The target is an MbtH family NRPS accessory protein from Thermomonosporaceae.

Target sequence: MPQDTTAQSIQSQTRGRWVCWYGHATGHYWGMPRPPYPWFGIVEGDSPEMLTARIAEVDKYHGRGRRL

Starting nanobody, numbered sequentially along the chain: QVQLVESGGGLVQAGDSLRLSCAASGRTLIVKADGWFRQALGKEREFVAVIPDEGDFTYYTDSVKGRFTISRDNAKNTVYLQMNSLKPEDTAVYYCARQELDKDRERLRPGGVAYWGQGTQVTVSS

Backbone model:
Amino acid sequence: MPQDTTAQSIQSQTRGRWVCWYGHATGHYWGMPRPPYPWFGIVEGDSPEMLTARIAEVDKYHGRGRRL
Amino acid sequence: QVQLVESGGGLVQAGDSLRLSCAASGRTLIVKADGWFRQALGKEREFVAVIPDEGDFTYYTDSVKGRFTISRDNAKNTVYLQMNSLKPEDTAVYYCARQELDKDRERLRPGGVAYWGQGTQVTVSS
């Protein structure tokens, strides 16, 4: 499906530092940072642009630290 | 704040099953997701499974699909990982994690706060 390909593209833009997928039941795009990462969580957006923005916010706030 | 305590690990043989529990206690904010991770000796911690608080899906790393099931019992504030058909390569310390949102500080803490348990050892022998 095109949305699955879009999610894989977003994942590639992060150089694989985030796992991204499309939730078919919710219709949302999801992301989770791949360990090692100094935080655990999932983010979501109702569009590819929103997910991309959420990833950037989390990377800016949490991604500066070095922890598991 | 929340405290997470894993239990249910141990030494088992290949092909066996184990059920890990992650009991959450203390005051909680809004739960966004719970997850399981594992770390084998000499390797980086890796994602195993995640269950969102809302939504109709669970997500698993490929190597455990069809064998592991994450679930949640909200009444007991406990998250489970049912591990079937265990293999020696599943040997690791398993950690649970919880993502909570602080509605009052959402803009100041994107994605919310993450909490981790101390881990429980699972050893699968041939």
């Amino acid at each position: 499906m095109p949305q699955d390909t879009t999610a894989q593209s977003i994942q590639s833009q992060t150089r694989g530092r985030w796992v991204c997928w499309y939730g078919h039941a919710t219709g949302h795009y999801w992301g989770m940072p791949r360990p090692p990462y100094p935080w655990f969580g999932i983010v979501e957006g109702d569009s590819p642009e929103m997910l991309t923005a959420r990833i950037a916010e989390v990377d800016k706030y949490h991604g500066r630290g070095r922890r598991l | 704040q929340v405290q997470l305590v894993e239990s249910g690990g141990g030494l088992v043989q290949a092909g066996d099953s184990l059920r890990l529990s992650c009991a959450a206690s203390g005051r909680t904010l809004i739960v966004k997701a719970d997850g399981w991770f594992r770390q084998a000796l000499g390797k980086e911690r890796e994602f195993v499974a995640v269950i969102p608080d809302e939504g109709d899906f669970t997500y698993y790393t490929d190597s455990v699909k069809g064998r592991f099931t994450i679930s949640r019992d909200n009444a007991k504030n406990t998250v489970y990982l049912q591990m079937n058909s265990l293999k020696p390569e599943d040997t690791a310390v398993y950690y649970c994690a919880r993502q909570e949102l602080d509605k009052d500080r959402e803009r100041l803490r994107p994605g919310g706060v993450a909490y981790w348990g101390q881990g429980t050892q699972v050893t699968v022998s041939s």

The structures and binding effects described here, however plausible, are computed predictions and have not been measured.

## Candidate 1: L108→T and G112→S

Both edits fall in the binder's CDR3, where L108 grazes target Y61 and the backbone of G112 hydrogen-bonds to target W39. The predicted outcome is a loss of binding, so the starting design remains the running best.

T108 makes no steady contact, and S112 only brushes W39, without the hydrogen bond. Glycine allows backbone angles that other residues resist, so serine may disturb the loop, although the threonine could also contribute.

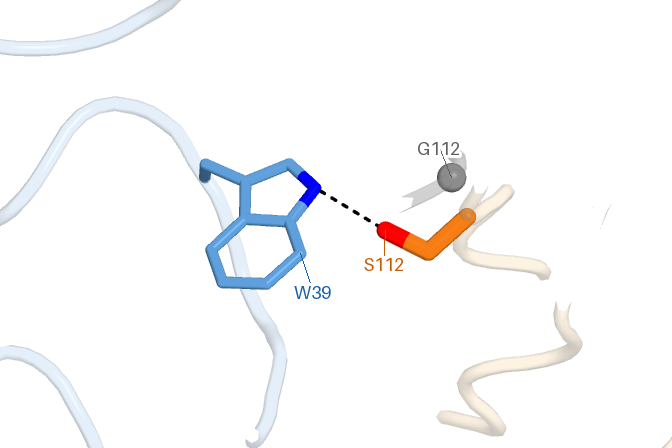
G112→S beside target W39, with the old side chain in gray, the new one in orange and target residues in blue, as in all the close-ups. Here and below, any dashes link polar atoms that lie close in one sampled model; the text counts only contacts that most of the models share.

## Candidate 2: L108→M and G112→N

The same binder positions, next to target Y61 and W39, now receive methionine and asparagine. Predicted binding by this variant trails that of the running best by a wide margin.

No reliable pose emerges, so there are no new contacts to examine. A second failure involving glycine 112 hints at a poor tolerance for side chains there, but position 108 has again changed alongside it.

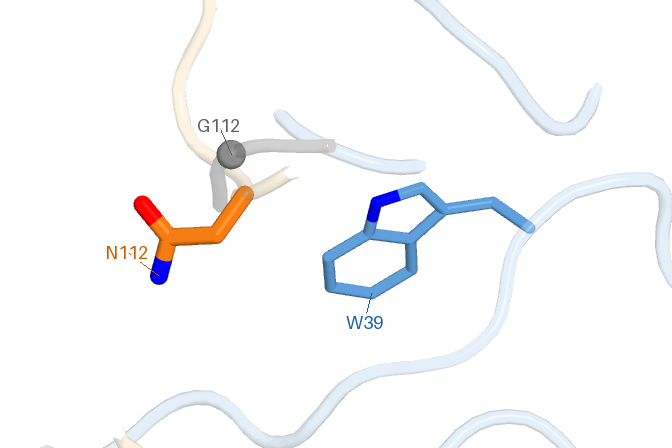
G112→N beside target W39.

## Candidate 3: D56→P and Q99→M

Binder D56, in CDR2, lightly touches target A25 and T26. Binder Q99, in CDR3, lies against target W39, F40 and G41 and hydrogen-bonds to the backbone of I42. With these edits, predicted binding suffers severely.

The binder cannot be placed with confidence. Methionine resembles glutamine in length but lacks the amide that bonds to the target backbone, while proline may distort CDR2. Either could explain the loss.

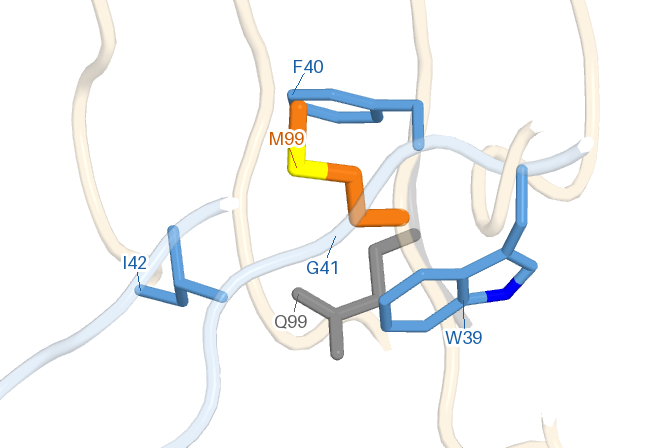
Q99→M near target W39, F40, G41 and I42, with the variant laid onto the earlier pose.

## Candidate 4: F57→L and G112→Y

Binder F57, in CDR2, rests on target W21, T26 and W30, while binder G112 supplies the backbone bond to target W39. These edits are expected to lower affinity sharply.

The complex again has no dependable geometry. Leucine removes a flat ring suited to packing against tryptophan, and tyrosine adds considerable bulk where there was no side chain.

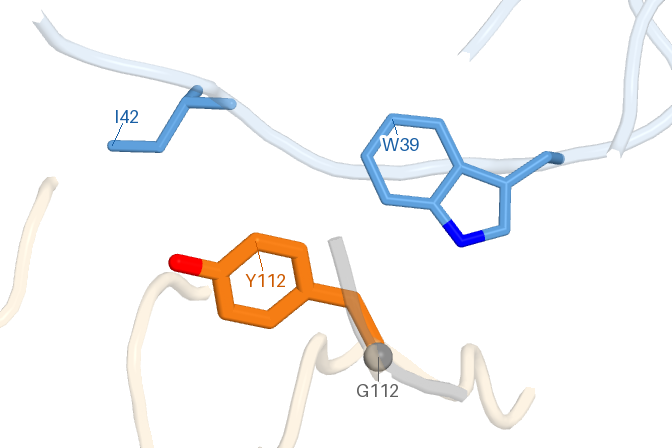
G112→Y near target W39 and I42.

## Candidate 5: F57→L and Q99→F

This pair alters the binder's ring against target W21, T26 and W30, and its glutamine along target W39 to I42. When both edits enter the binder, predicted affinity falls steeply.

No convincing pose is found. Phenylalanine cannot reproduce the glutamine's hydrogen bond, but the leucine is shared with the previous candidate and may be damaging in itself.

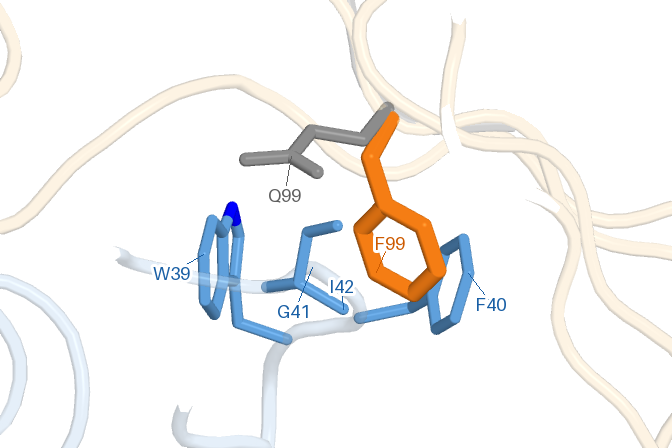
Q99→F near target W39, F40, G41 and I42, with the variant laid onto the earlier pose.

## Candidate 6: V50→Y and R109→A

Binder V50, in CDR2, sits against target F40, and binder R109, in CDR3, against target Y61. In the predictions, the variant looks like a worse binder than the running best.

Y50 reaches target M32 and I42 as well as F40, and A109 still meets Y61. However, binder K32, F37 and E44 lose their packing on target I42, P35 and P36, respectively. The larger ring may win its contacts by displacing those of other residues.

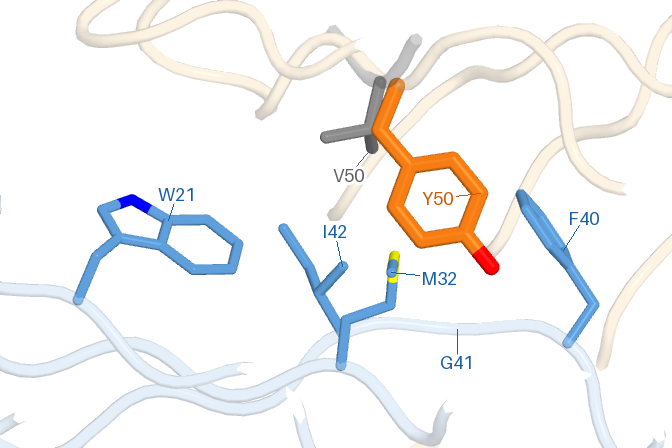
V50→Y among target W21, M32, F40, G41 and I42.

## Candidate 7: Y59→E and Q99→Y

Binder Y59, in CDR2, covers target V19 and W21, and binder Q99 anchors to the backbone of target I42. The computed outcome is a loss of binding.

The binder shifts on the target. E59 forms a salt bridge with target R34 but leaves W21, while Y99 packs along target F40, G41 and I42 without the hydrogen bond. The new charge pair apparently cannot compensate for what is given up.

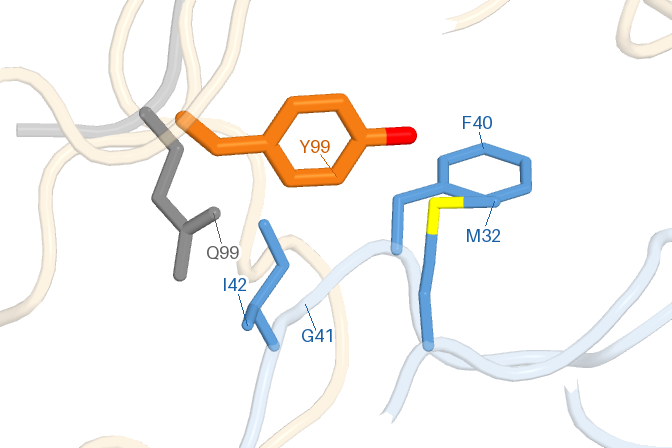
Q99→Y near target M32, F40, G41 and I42, with the old binder laid onto the new pose.

## Candidate 8: I30→R and K32→L

In the binder's CDR1, I30 has no steady target contact, whereas K32 packs against target I42 and forms a salt bridge with target E44. Predicted binding by this variant surpasses that of the running best, and both edits are carried forward.

R30 takes over the salt bridge, and L32 lightly touches target I42 and E44. Elsewhere, binder F37 trades target P35 for L68, binder E54 meets target T26, and binder Y59 meets target M32. Arginine may reach the acid more comfortably from position 30, leaving a nonpolar residue beside I42, though neither edit is tested alone.

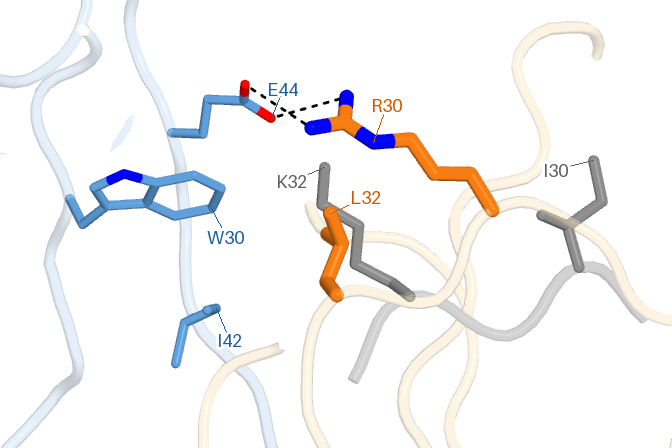
I30→R and K32→L near target W30, I42 and E44.

## Candidate 9: F57→I and R107→A

In the new running best, binder F57 rests on target V19 and W21, and binder R107, in CDR3, has no steady target contact. With this pair, predicted binding suffers greatly.

The variant yields no trustworthy pose. Loss of the ring is the likelier cause, since isoleucine offers no flat face to W21, although R107 might support its own loop.

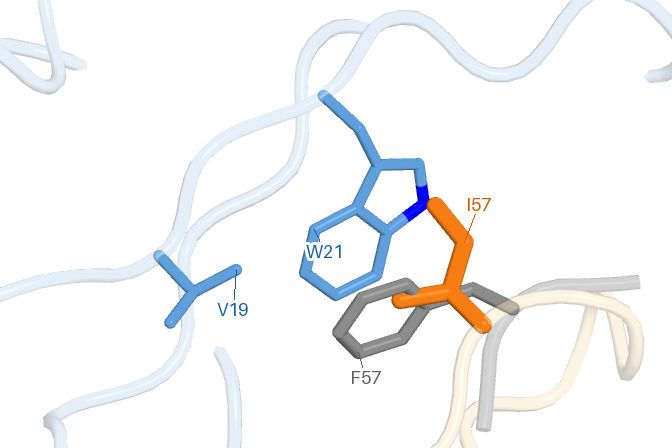
F57→I near target V19 and W21.

## Candidate 10: A33→S and F57→I

Binder A33, in CDR1, lies against target I42, and binder F57 against target V19 and W21. These edits are expected to reduce affinity substantially.

S33 keeps its contact, but the pose moves, I57 ends up on target H24, and binder R30 loses its salt bridge. This suggests that the ring at 57 helps hold the whole binder in register.

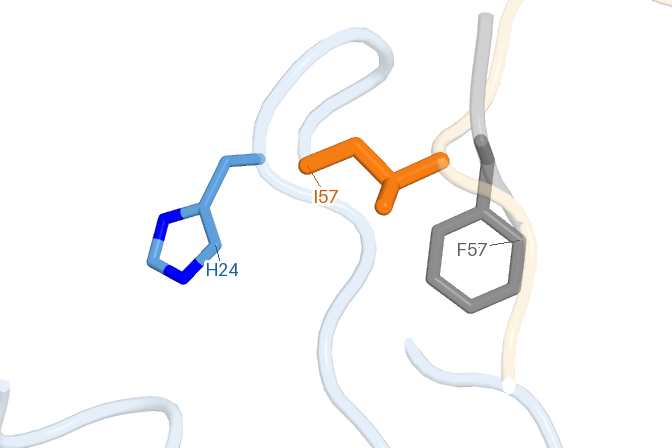
F57→I beside target H24, with the old binder laid onto the new pose.

## Candidate 11: L32→V and L108→F

Binder L32 skims target I42 and E44, and the backbone of binder L108 now hydrogen-bonds to target Y61. When valine and phenylalanine take these places, predicted affinity falls.

V32 packs against target W30 and I42, but F108 only grazes target R54, E57 and Y61. Its backbone bond is gone, as are the bond from binder P110 to target H62 and a salt bridge from binder E106 to target R54. The ring may unseat CDR3 from the target's helical surface.

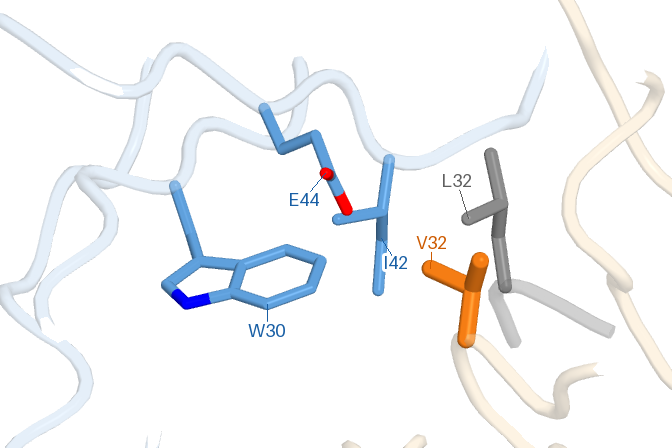
L32→V near target W30, I42 and E44.

## Candidate 12: P52→A and R109→P

Binder P52, in CDR2, presses on target W21 and I42, while binder R109 now only brushes target Y61. This variant looks, by prediction, like a better binder than the running best, and both edits are kept.

A52 touches the same residues more lightly, and P109 packs against target Y61 and H62. The gain comes despite the loss of binder E106's salt bridge and binder L108's backbone bond. Proline may stiffen CDR3 in a shape that fits these rings, and alanine may ease crowding, but their contributions cannot be separated.

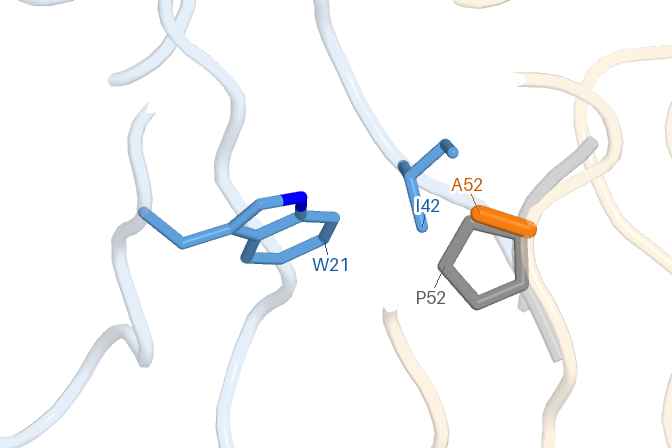
P52→A near target W21 and I42.

## Candidate 13: F57→I and E106→L

Binder F57 still lies on target V19 and W21, whereas binder E106, in CDR3, no longer has a steady partner. The predicted outcome is a large loss of binding.

L106 also finds no partner. The pose shifts, I57 moves to target W30, and binder R30 parts from target E44. Isoleucine at 57 has now fared badly alongside three different edits, which points strongly to the missing ring.

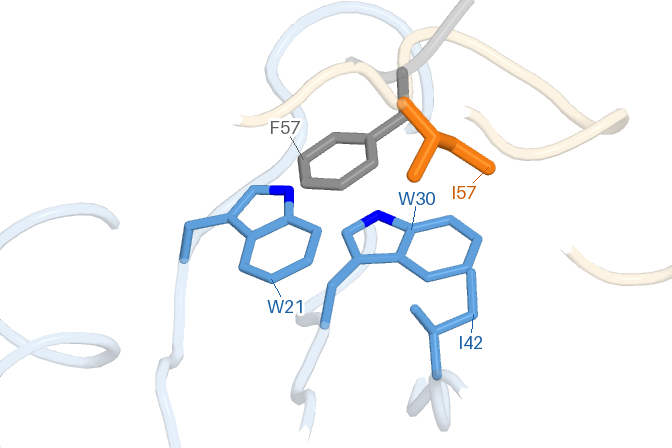
F57→I near target W21, W30 and I42, with the old binder laid onto the new pose.

## Candidate 14: A52→P and G112→A

Binder A52 lightly touches target W21 and I42, and binder G112 now only grazes target W39. Modelled binding by this variant falls far behind that of the running best.

The restored proline packs on W21, A112 has no steady contact, and binder Q99 loses its packing on target F40 and I42. Even a methyl group at 112 may disturb CDR3, and the proline could add to the cost.

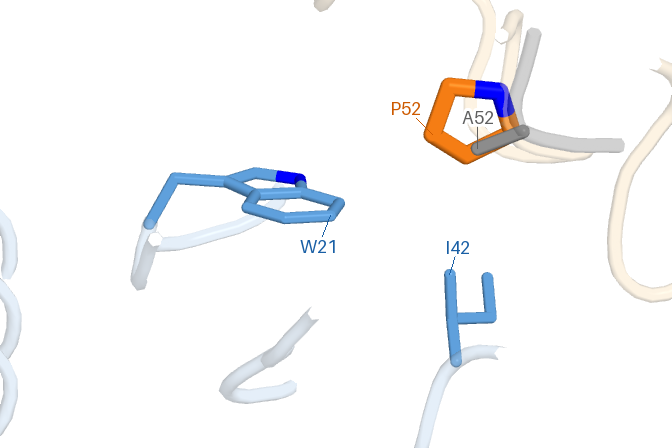
A52→P near target W21 and I42.

## Candidate 15: L32→G and G112→A

Binder L32 packs against target I42 in the running best, and binder G112 skims target W39. Here predicted binding suffers.

G32 and A112 make only slight contact with those same residues. Binder Q99 loses its packing on I42, and binder P110 its bond to target H62. Removing leucine uncovers nonpolar surface, while the CDR3 losses again suggest that glycine matters for the loop's shape.

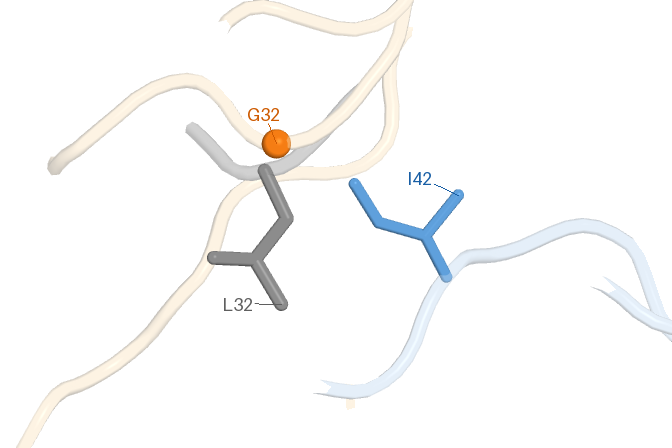
L32→G beside target I42.

## Candidate 16: L108→T and A114→F

In CDR3, binder L108 now lacks a steady contact, and binder A114 just reaches target F40. These edits are expected to lower affinity greatly.

T108 gains no partner. F114 spreads over target W39, F40 and G41, but binder A97 loses F40, binder V50 loses target M32, and binder F37 loses target L68. The added ring probably crowds a site that is already well filled.

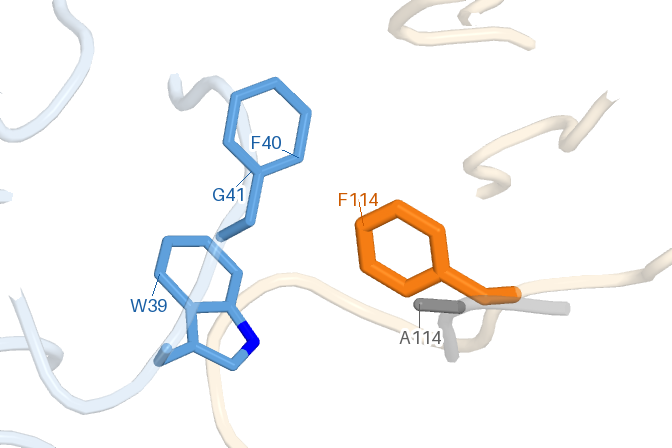
A114→F against target W39, F40 and G41.

## Candidate 17: F57→Y and Y59→M

Binder F57 covers target V19 and W21. Binder Y59 packs on target V19, M32 and P35 and hydrogen-bonds to target R34. When both are replaced, predicted affinity falls.

Y57 preserves the phenylalanine's contacts, whereas M59 keeps M32 and P35 but loses V19 and the hydrogen bond. The methionine is therefore the likelier cause, although a cost from the new hydroxyl at 57 cannot be excluded.

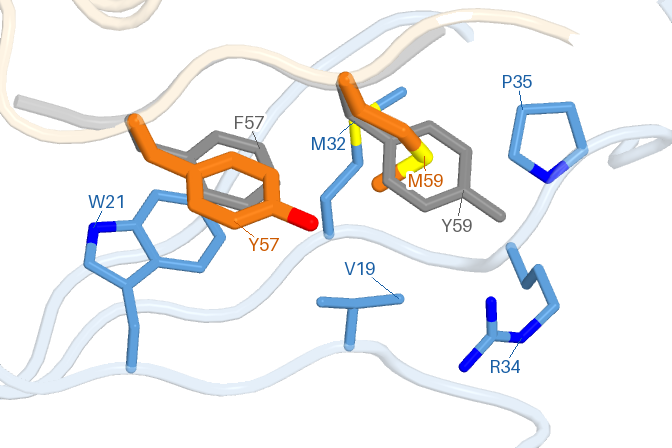
F57→Y and Y59→M near target V19, W21, M32, R34 and P35.

## What the target favors

The best design overall is candidate 12, which carries I30→R, K32→L, P52→A and R109→P. Its modelled interface is confident, and it is predicted to bind far better than the starting design.

Final sequence: QVQLVESGGGLVQAGDSLRLSCAASGRTLRVLADGWFRQALGKEREFVAVIADEGDFTYYTDSVKGRFTISRDNAKNTVYLQMNSLKPEDTAVYYCARQELDKDRERLPPGGVAYWGQGTQVTVSS

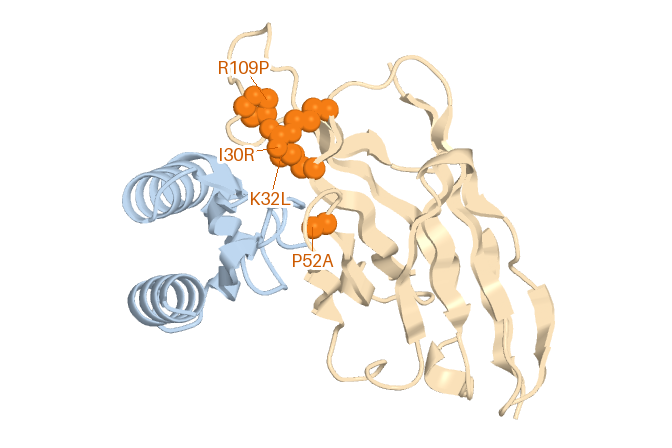
The final complex, with the target in pale blue, the binder in pale orange and the side chains that differ from the start as orange spheres.

The predictions favor a largely nonpolar interface secured by well-placed polar anchors. In CDR2, they favor phenylalanine at 57 against target V19 and W21, and tyrosine at 59 to cover target V19, M32 and P35 while bonding to R34. In CDR1, arginine at 30 pairs with target E44, and leucine at 32 and alanine at 33 meet target I42.

Around target F40, binder F37 and the compact V50 and A97 provide the packing, and binder Q99 adds an amide for the backbone of target I42. Binder prolines 109 and 110 fit against target Y61 and H62, with alanine at 52 accompanying them in the best design.

The predictions disfavor aliphatic replacements at binder position 57, loss of the amide at 99, any tested side chain at 112, and large rings at 50, 108 or 114. Because every edit is tested in a pair, these preferences are inferences, firmest where they recur, as at 57, 99 and 112.